# Mutations in a helical minibinder against a bacterial DUF2155 protein

## Target surface and starting design

The binder covered a patch of a bacterial DUF2155 domain-containing protein where strands bearing phenylalanine, tryptophan and methionine met loops of mixed polar and nonpolar character. All structures and outcomes described here were computed, and none was measured experimentally.

Target sequence: MVHQVISVSFLASVLSACQERTEKPHDKLQPSTSHRTTKEKTVIVPPDVIRRWKAVRIAVIDKTRGTENIYVVPIGATFPVPSSALSITVEAFLPAFTMEGATITTSSNELVNPGAKVRISEHGSTVFQGWLFSKFPNTHAVTNPKYGFSLIGVVPASR

Starting binder sequence: QDELSDEEMMLALAFILAQSGGNEEKFEKILDQVFADEFPDASPEEKEEIRKFFRREFKKYFKDQ

Computed backbone of the complex, before any changes:
């Protein structure tokens, strides 16, 4: 996964594997020990997926209070979580997540391996960015002392 | 360098688990392919730690009842 400079521009290779050159002191004008992420993948969501699925159901576990709440978040939208400083952006949904070389896409429009790419912030600071997979919850992609996040469902578009 | 972020591991894990469909032989084959394709520069020690973690997750999802 690549840091800041987002997956879409990665196909342009502006953040290409020049990483291995270890451009020393001035090269990056970046924090001293920060390393570039080595690879970004392009996410391709077929149009028929966009037409079929409108929202995802995300469970937010508040570890401090011991509560769990489920929110319906429209795909492609930023959703402010009620009574909190959290904001959930669902960037993409794939019903059958798969990887093909440098591409992340879906193998079908059936819910074989549902995955949602999300960005979650608290007070404008990212507390999670990555993929949530409904059939494989509790992977260790993020360790946050205050919150847990799970993809627990998807909402089909009405007709 | 720490290019093996938690997100990269989660992506690889979800892919391997789904593609294997609970078949251990497929899981091991796909795991080897992912190491060749996604983690070619990981140290042997790091690869072994990732393999142990992925095998634990496979067992958790498909073998532990």
């Amino acid at each position: 996964m690549v840091h800041q400079v987002i997956s879409v521009s990665f196909l342009a290779s502006v953040l290409s594997a020049c990483q291995e050159r270890t451009e020393k002191p001035h090269d990056k004008l970046q924090p001293s020990t920060s390393h570039r992420t080595t690879k970004e993948k392009t996410v391709i969501v077929p149009p028929d997926v966009i037409r079929r699925w409108k929202a995802v159901r995300i469970a937010v576990i508040d570890k401090t209070r011991g509560t769990e709440n489920i929110y319906v978040v429209p795909i492609g939208a930023t959703f402010p979580v009620p009574s909190s400083a959290l904001s959930i952006t669902v960037e993409a949904f794939l019903p059958a997540f798969t990887m093909e070389g440098a591409t992340i896409t879906t193998s079908s429009n059936e819910l074989v391996n549902p995955g949602a790419k999300v960005r979650i912030s608290e007070h404008g600071s990212t507390v999670f960015q990555g993929w949530l997979f409904s059939k494989f919850p509790n992977t260790h992609a993020v360790t946050n002392p205050k919150y847990g996040f799970s993809l627990i469902g998807v909402v089909p578009a009405s007709r | 360098q720490d290019e093996l972020s938690d997100e990269e591991m989660m992506l690889a894990l979800a892919f391997i688990l789904a593609q294997s469909g609970g078949n251990e032989e497929k899981f091991e084959k796909i795991l080897d392919q992912v190491f060749a394709d996604e983690f070619p520069d990981a140290s042997p020690e790091e690869k072994e730690e990732i393999r142990k973690f992925f095998r634990r997750e496979f067992k958790k999802y498909f073998k532990d009842q």

The 65-residue binder relied mainly on its first helix. There, L11 lay against target F97, W131 and F133, A14 against target F133, and L17 and A18 against target F136. In helix 2, E38 formed a salt bridge with target K41, while Y61 and F62 in helix 3 also reached target F136.

A script chose the mutations, applying each trial to the current lead, the best design up to that point. Residues belong to the binder unless identified as the target's.

## Trial 1: E3D

E3, in the N-terminal loop, had no stable contact with the target. Shortening it to aspartate left the prediction essentially unchanged. The binder shifted position, but D3 kept the same charge and likewise found no partner.

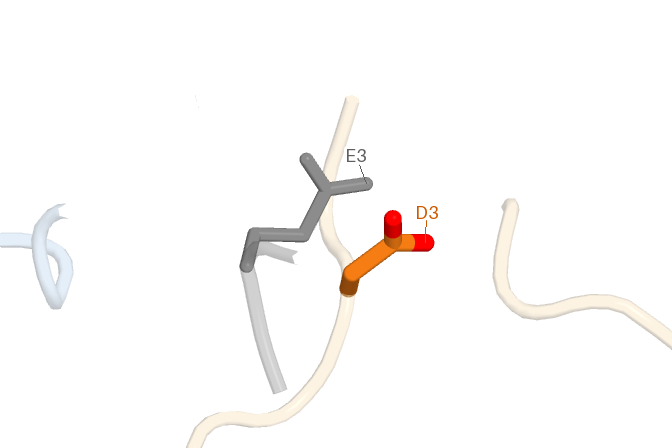
E3D is shown with the old side chain in gray and the new in orange; target residues, blue in close-ups, are too distant to appear. Each close-up shows one of several predicted models, with close polar atoms joined by dashes; some don't hold up in repeat predictions, and the text doesn't count them.

## Trial 2: Q1S

The terminal glutamine, which made no lasting contact, became serine. This variant performed on a par with the starting design in silico. S1 hydrogen-bonded to target Q30, and E8 settled against target T38 in an altered pose. A bond at a mobile, exposed chain end may be worth little.

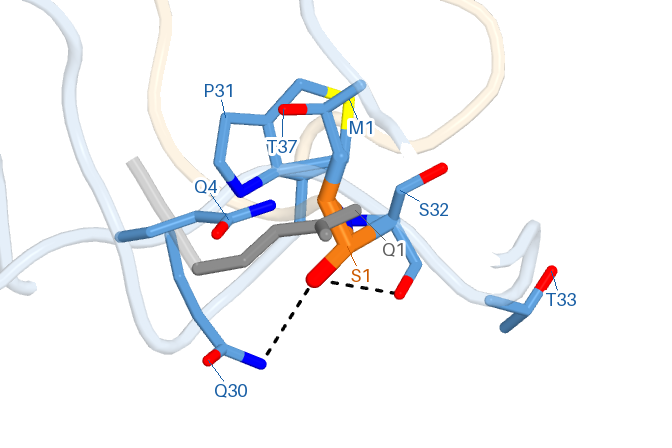
Q1S is shown near target Q30, P31, S32 and T33.

## Trial 3: E7Q and Y61I

E7 in helix 1 had rested on target G130. Y61 in helix 3 had lain against target F136 and P137 and hydrogen-bonded to the F136 backbone. With both replaced, the modelled interface deteriorated.

Q7 bonded to the backbone of target Q129, but I61 retained only packing with target F136, and F62 lost its contact with that ring. Isoleucine lacks tyrosine's flat face and hydroxyl, a plausible cause, although neither mutation was tested alone.

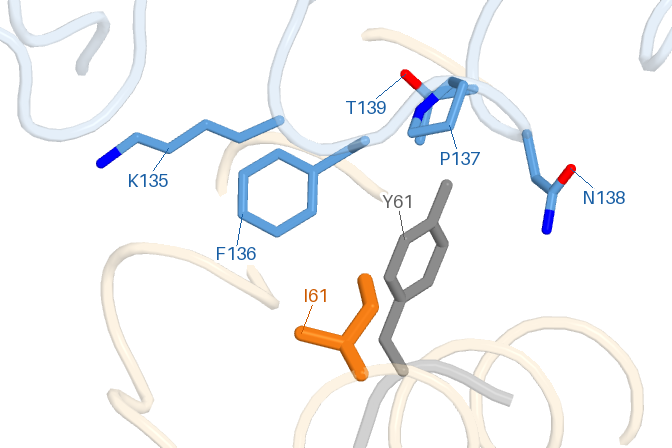
Y61I is shown beside the target loop from K135 to T139.

## Trial 4: D37E

D37 in helix 2 had no consistent target partner. Lengthening it to glutamate was computed to be neutral. Despite a change in pose, the extra methylene brought the acid no steady contact.

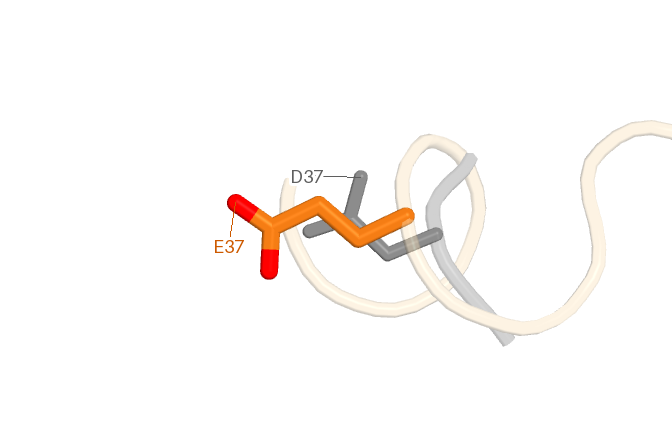
D37E is shown with no target residue near enough to draw.

## Trial 5: E8R and A14L

Both mutations lay in helix 1, where E8 had grazed target T38 and K39 and A14 had sat against target F133. The pair came out far behind in the prediction. The binder could not be placed reliably, so no new contacts could be assigned. The charge reversal, the added bulk or both could have been responsible.

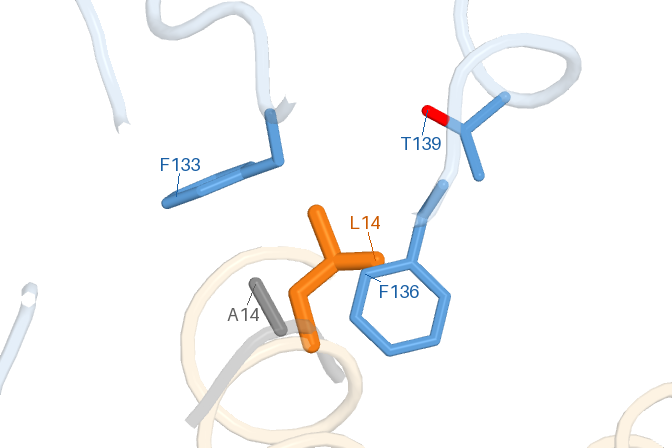
A14L is shown with target F133, F136 and T139.

## Trial 6: E8R

E8R was next made alone, replacing the glutamate that skimmed target T38 and K39. The variant drew level with the starting design in silico. The pose moved, and R8 was tolerated even near the like charge of target K39. This implicated A14L, alone or in combination, in the preceding loss, perhaps because a bulky, wholly nonpolar side chain fitted poorly beside target F133.

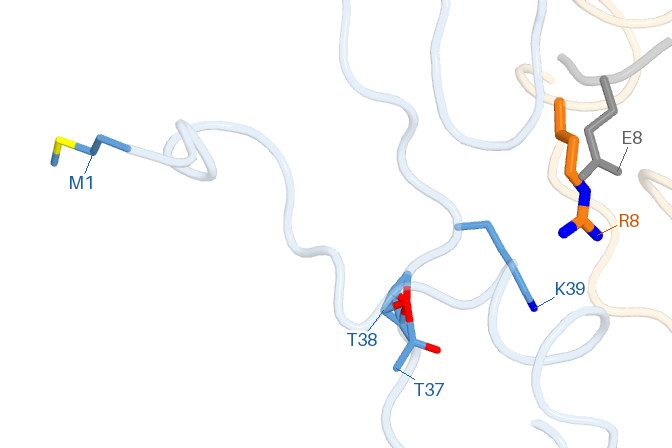
E8R is shown with target M1, T37, T38 and K39.

## Trial 7: D2I

D2 in the N-terminal loop had no settled contact. Exchanging it for isoleucine made no appreciable computed difference. The pose changed, but the hydrophobic side chain found nothing to rest on, and the starting design remained the current lead.

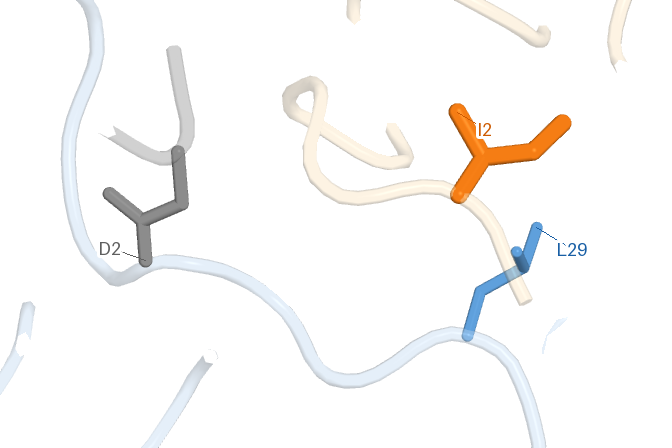
D2I is shown with target L29.

## Trial 8: L4V

L4, another loop residue without a stable target contact, was shortened to valine. The variant outperformed the starting design in silico and became the current lead.

In the new pose, V4 made a backbone hydrogen bond to target H26, while M9 and F53 met target P25. Valine's side chain cannot hydrogen-bond, so its effect was probably indirect. Branching close to the main chain may have favored a different loop conformation.

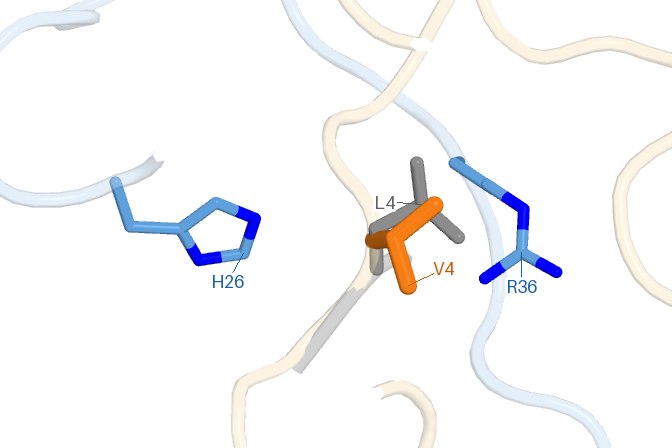
L4V is shown with target H26 and R36.

## Trial 9: E49L

In the current lead, E49 in helix 3 leaned on target P25. Leucine there neither helped nor harmed the modelled interface. L49 only brushed the proline, so its greater hydrophobicity apparently went unused.

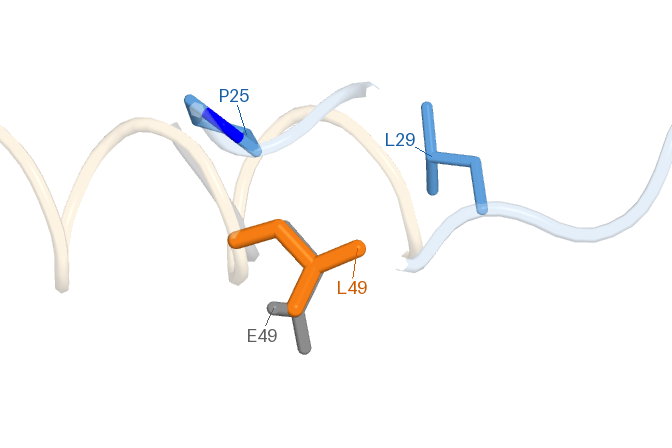
E49L is shown with target P25 and L29.

## Trial 10: E8K and F62I

E8 now formed a salt bridge with target R36, and F62 in helix 3 lightly touched target F136. Changing them to lysine and isoleucine was computed to be strongly unfavorable, and no dependable pose emerged. Lysine could have repelled target R36, and isoleucine removed an aromatic ring near target F136. The effects could not be separated, and a positive charge at position 8 had been tolerated in the starting design.

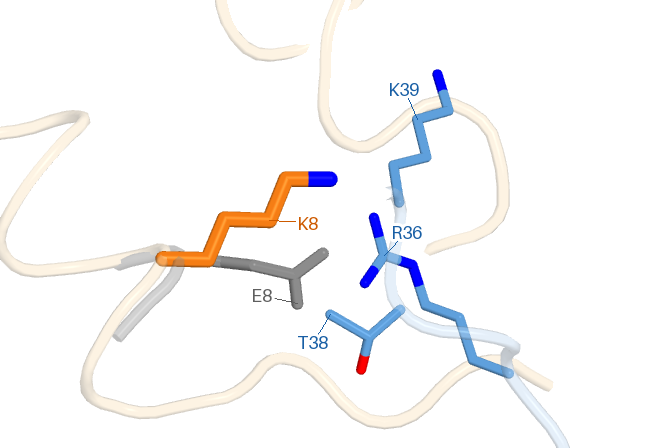
E8K is overlaid on the earlier pose beside target R36, T38 and K39.

## Trial 11: R56Q

R56 in helix 3 had hydrogen-bonded to the backbone of target E23. The glutamine variant matched the current lead in the prediction. The binder moved and Q56 had no regular partner, suggesting that the original bond contributed little.

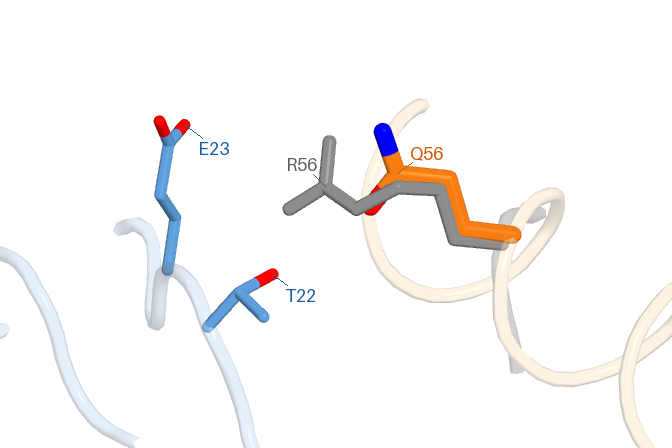
R56Q is shown with target T22 and E23.

## Trial 12: A12M

A12 in helix 1, in marginal contact with target M99, was enlarged to methionine. The variant underperformed in silico. M12 did pack against target M99, but the binder shifted, and M9 and F53 parted from target P25. The longer side chain may have disturbed the seating of the helix by more than its new contact repaid.

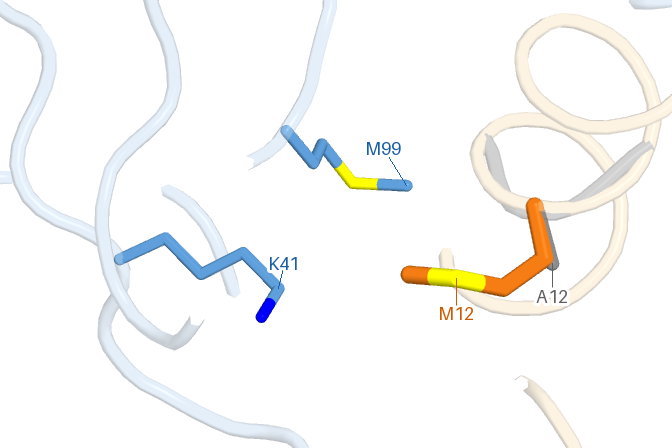
A12M is shown with target K41 and M99.

## Trial 13: L13D

L13 in helix 1 had rested against target T139. With aspartate in its place, the computed outcome was about the same.

D13 made no stable contact and could presumably face solvent. As the pose adjusted, A14 gained target F97, while M10 lost target T139 and both M9 and F53 lost target P25. Either the gain offset the losses or those contacts mattered little.

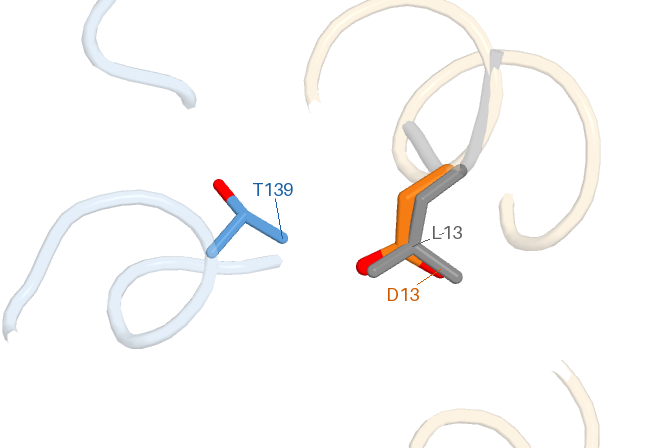
L13D is shown with target T139.

## Trial 14: D2G and E8D

D2 had glanced off target S34, R36 and T37, and E8 had paired with target R36. The double mutation came out even in the prediction. G2 had no lasting contact, while D8 gave up the salt bridge, lay against target T38 and hydrogen-bonded to the backbone of target K39. The shorter acid seemed to trade one interaction for others of similar worth.

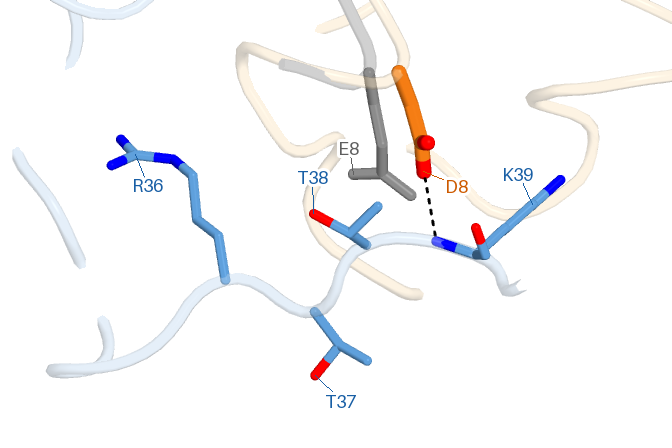
E8D is shown beside target R36, T37, T38 and K39.

## Trial 15: M10T

M10 in helix 1 had stretched across target T139, H140 and A141. With threonine there, the modelled interface improved, and M10T joined L4V in the current lead.

T10 packed against target F133, T139 and H140 and hydrogen-bonded to the T139 backbone. A14 reached target F97, while M9 and F53 left target P25. A compact side chain with a hydroxyl may have let the helix settle toward the aromatic patch while satisfying a backbone group of the target loop.

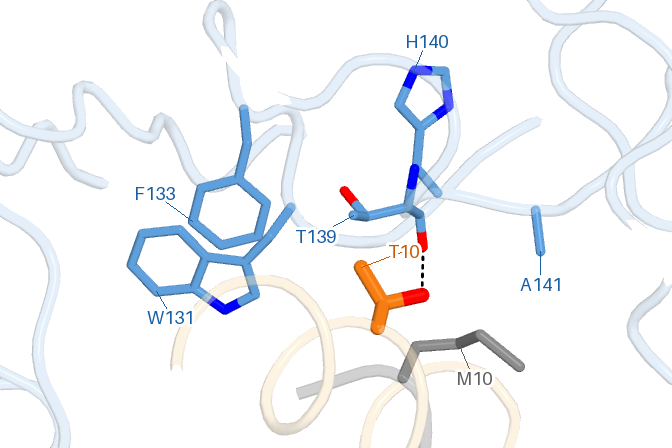
M10T is shown with target W131, F133, T139, H140 and A141.

## Trial 16: E7D and L11V

In helix 1, E7 had just reached target W131, and L11 had nestled among target F97, I104 and W131. Shortening both had little net effect in silico.

D7 met target G130 and bonded to the backbone of target W131, while V11 contacted target F97, M99 and W131. D6 gained hydrogen bonds to target H140 and A141, but A14 lost target F97. Valine appeared to preserve the hydrophobic contact, though the new polar bonds could have masked a cost.

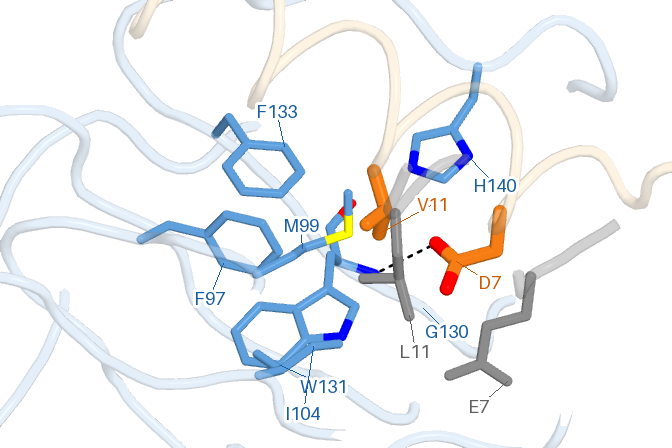
L11V and E7D are shown with target residues including F97, M99, I104, G130 and W131.

## Trial 17: E49Q and F53L

Neither E49 nor F53 in helix 3 steadily engaged the target in the current lead. Substituting glutamine and leucine left the computed standing unchanged. The pose shifted, but both positions stayed unengaged, which probably explained their tolerance.

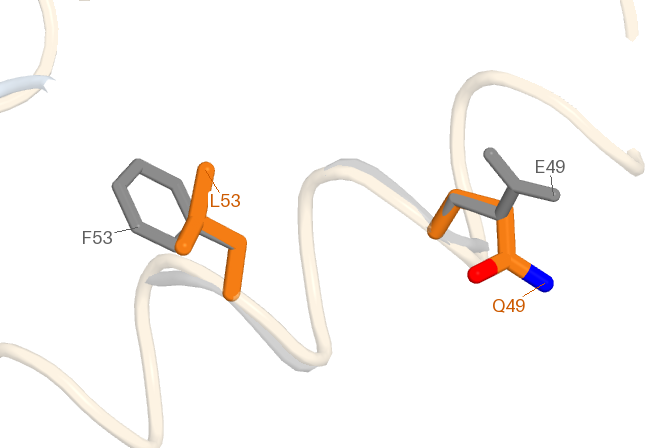
F53L and E49Q are shown with no target residue in drawing range.

## Trial 18: L11D

L11, lodged against target F97, I104 and W131, became aspartate. The variant underperformed by a wide margin in silico, and its position on the target became uncertain. The likely reason was that a carboxylate forfeits hydrophobic packing and is costly to strip of water among nonpolar side chains.

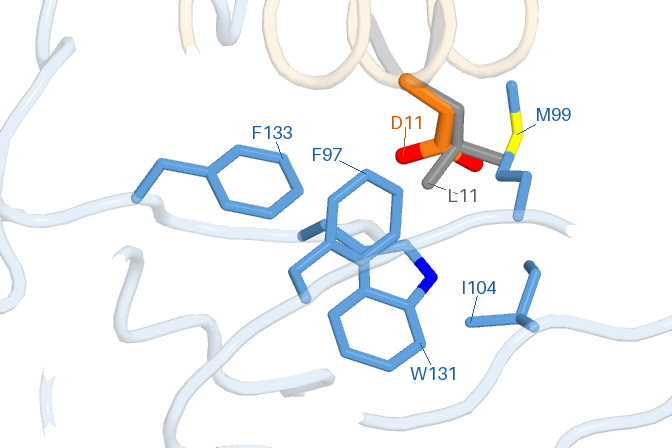
L11D is overlaid on the earlier pose among target F97, M99, I104, W131 and F133.

## Trial 19: A14N and A18F

These alanines lay one turn apart in helix 1, with A14 against target F97 and F133 and A18 against target N113. The double mutant came out ahead in the prediction, and both mutations were kept.

N14 retained the aromatic contacts and added a hydrogen bond to target N113, which leucine at this position could not have offered. F18 spread over target V112, N113, K135 and F136. The polar bond, the broader packing or both may have helped, since neither mutation was isolated.

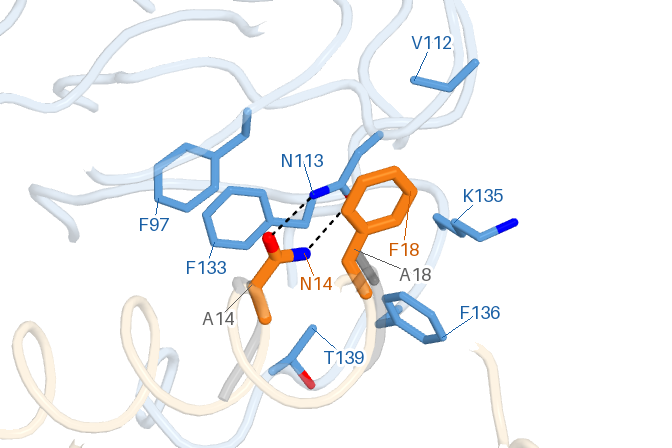
A14N and A18F are shown with target residues including F97, V112, N113, F133, K135 and F136.

## Final design: L4V, M10T, A14N and A18F

The best design overall carried these four mutations and was computed to be far more favorable than the start.

Final binder sequence: QDEVSDEEMTLALNFILFQSGGNEEKFEKILDQVFADEFPDASPEEKEEIRKFFRREFKKYFKDQ

Its interface was predicted with confidence, with helix 1 running across the target's aromatic patch. The hydrogen bonds first seen for V4 and T10 were absent from this model, although T10 still lay against target F133. Those bonds were therefore uncertain explanations for any lasting benefit.

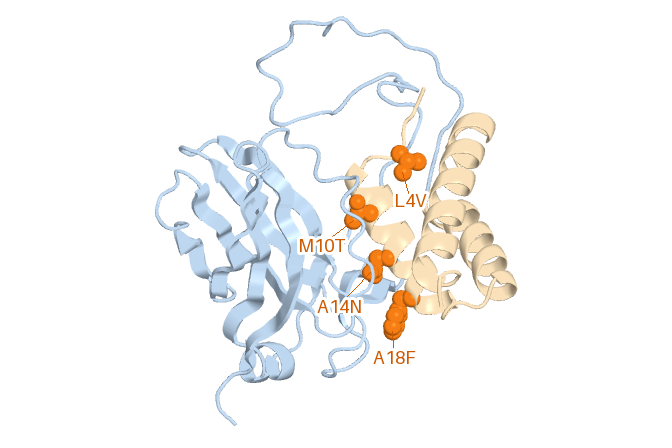
The final complex is shown with the target in pale blue, the binder in pale orange and the mutated side chains as orange spheres.

## What the predictions favored

The predictions favored a hydrophobic anchor at binder position 11, facing target F97, M99, I104, W131 and F133. Leucine served, and valine was tolerated alongside E7D. Nearby, they favored compact threonine at position 10 and small alanine at 12, with valine at 4 in the preceding loop. They also favored the combination of asparagine at 14, bonding to target N113, and phenylalanine at 18, covering the adjoining loops.

In the final model, F15 covered target M99, while L17, F18, Y61 and F62 gathered around target F136. E8 and E38 formed salt bridges with target R36 and K41, respectively, though the former appeared replaceable.

The clearest changes to avoid were an acid at position 11 and methionine at 12. Leucine at 14 and the loss of an aromatic ring at 61 or 62 were also suspect, but were tested only in pairs. The mutations tried at positions 1 to 3, 13, 37, 49, 53 and 56 made little difference to predicted binding.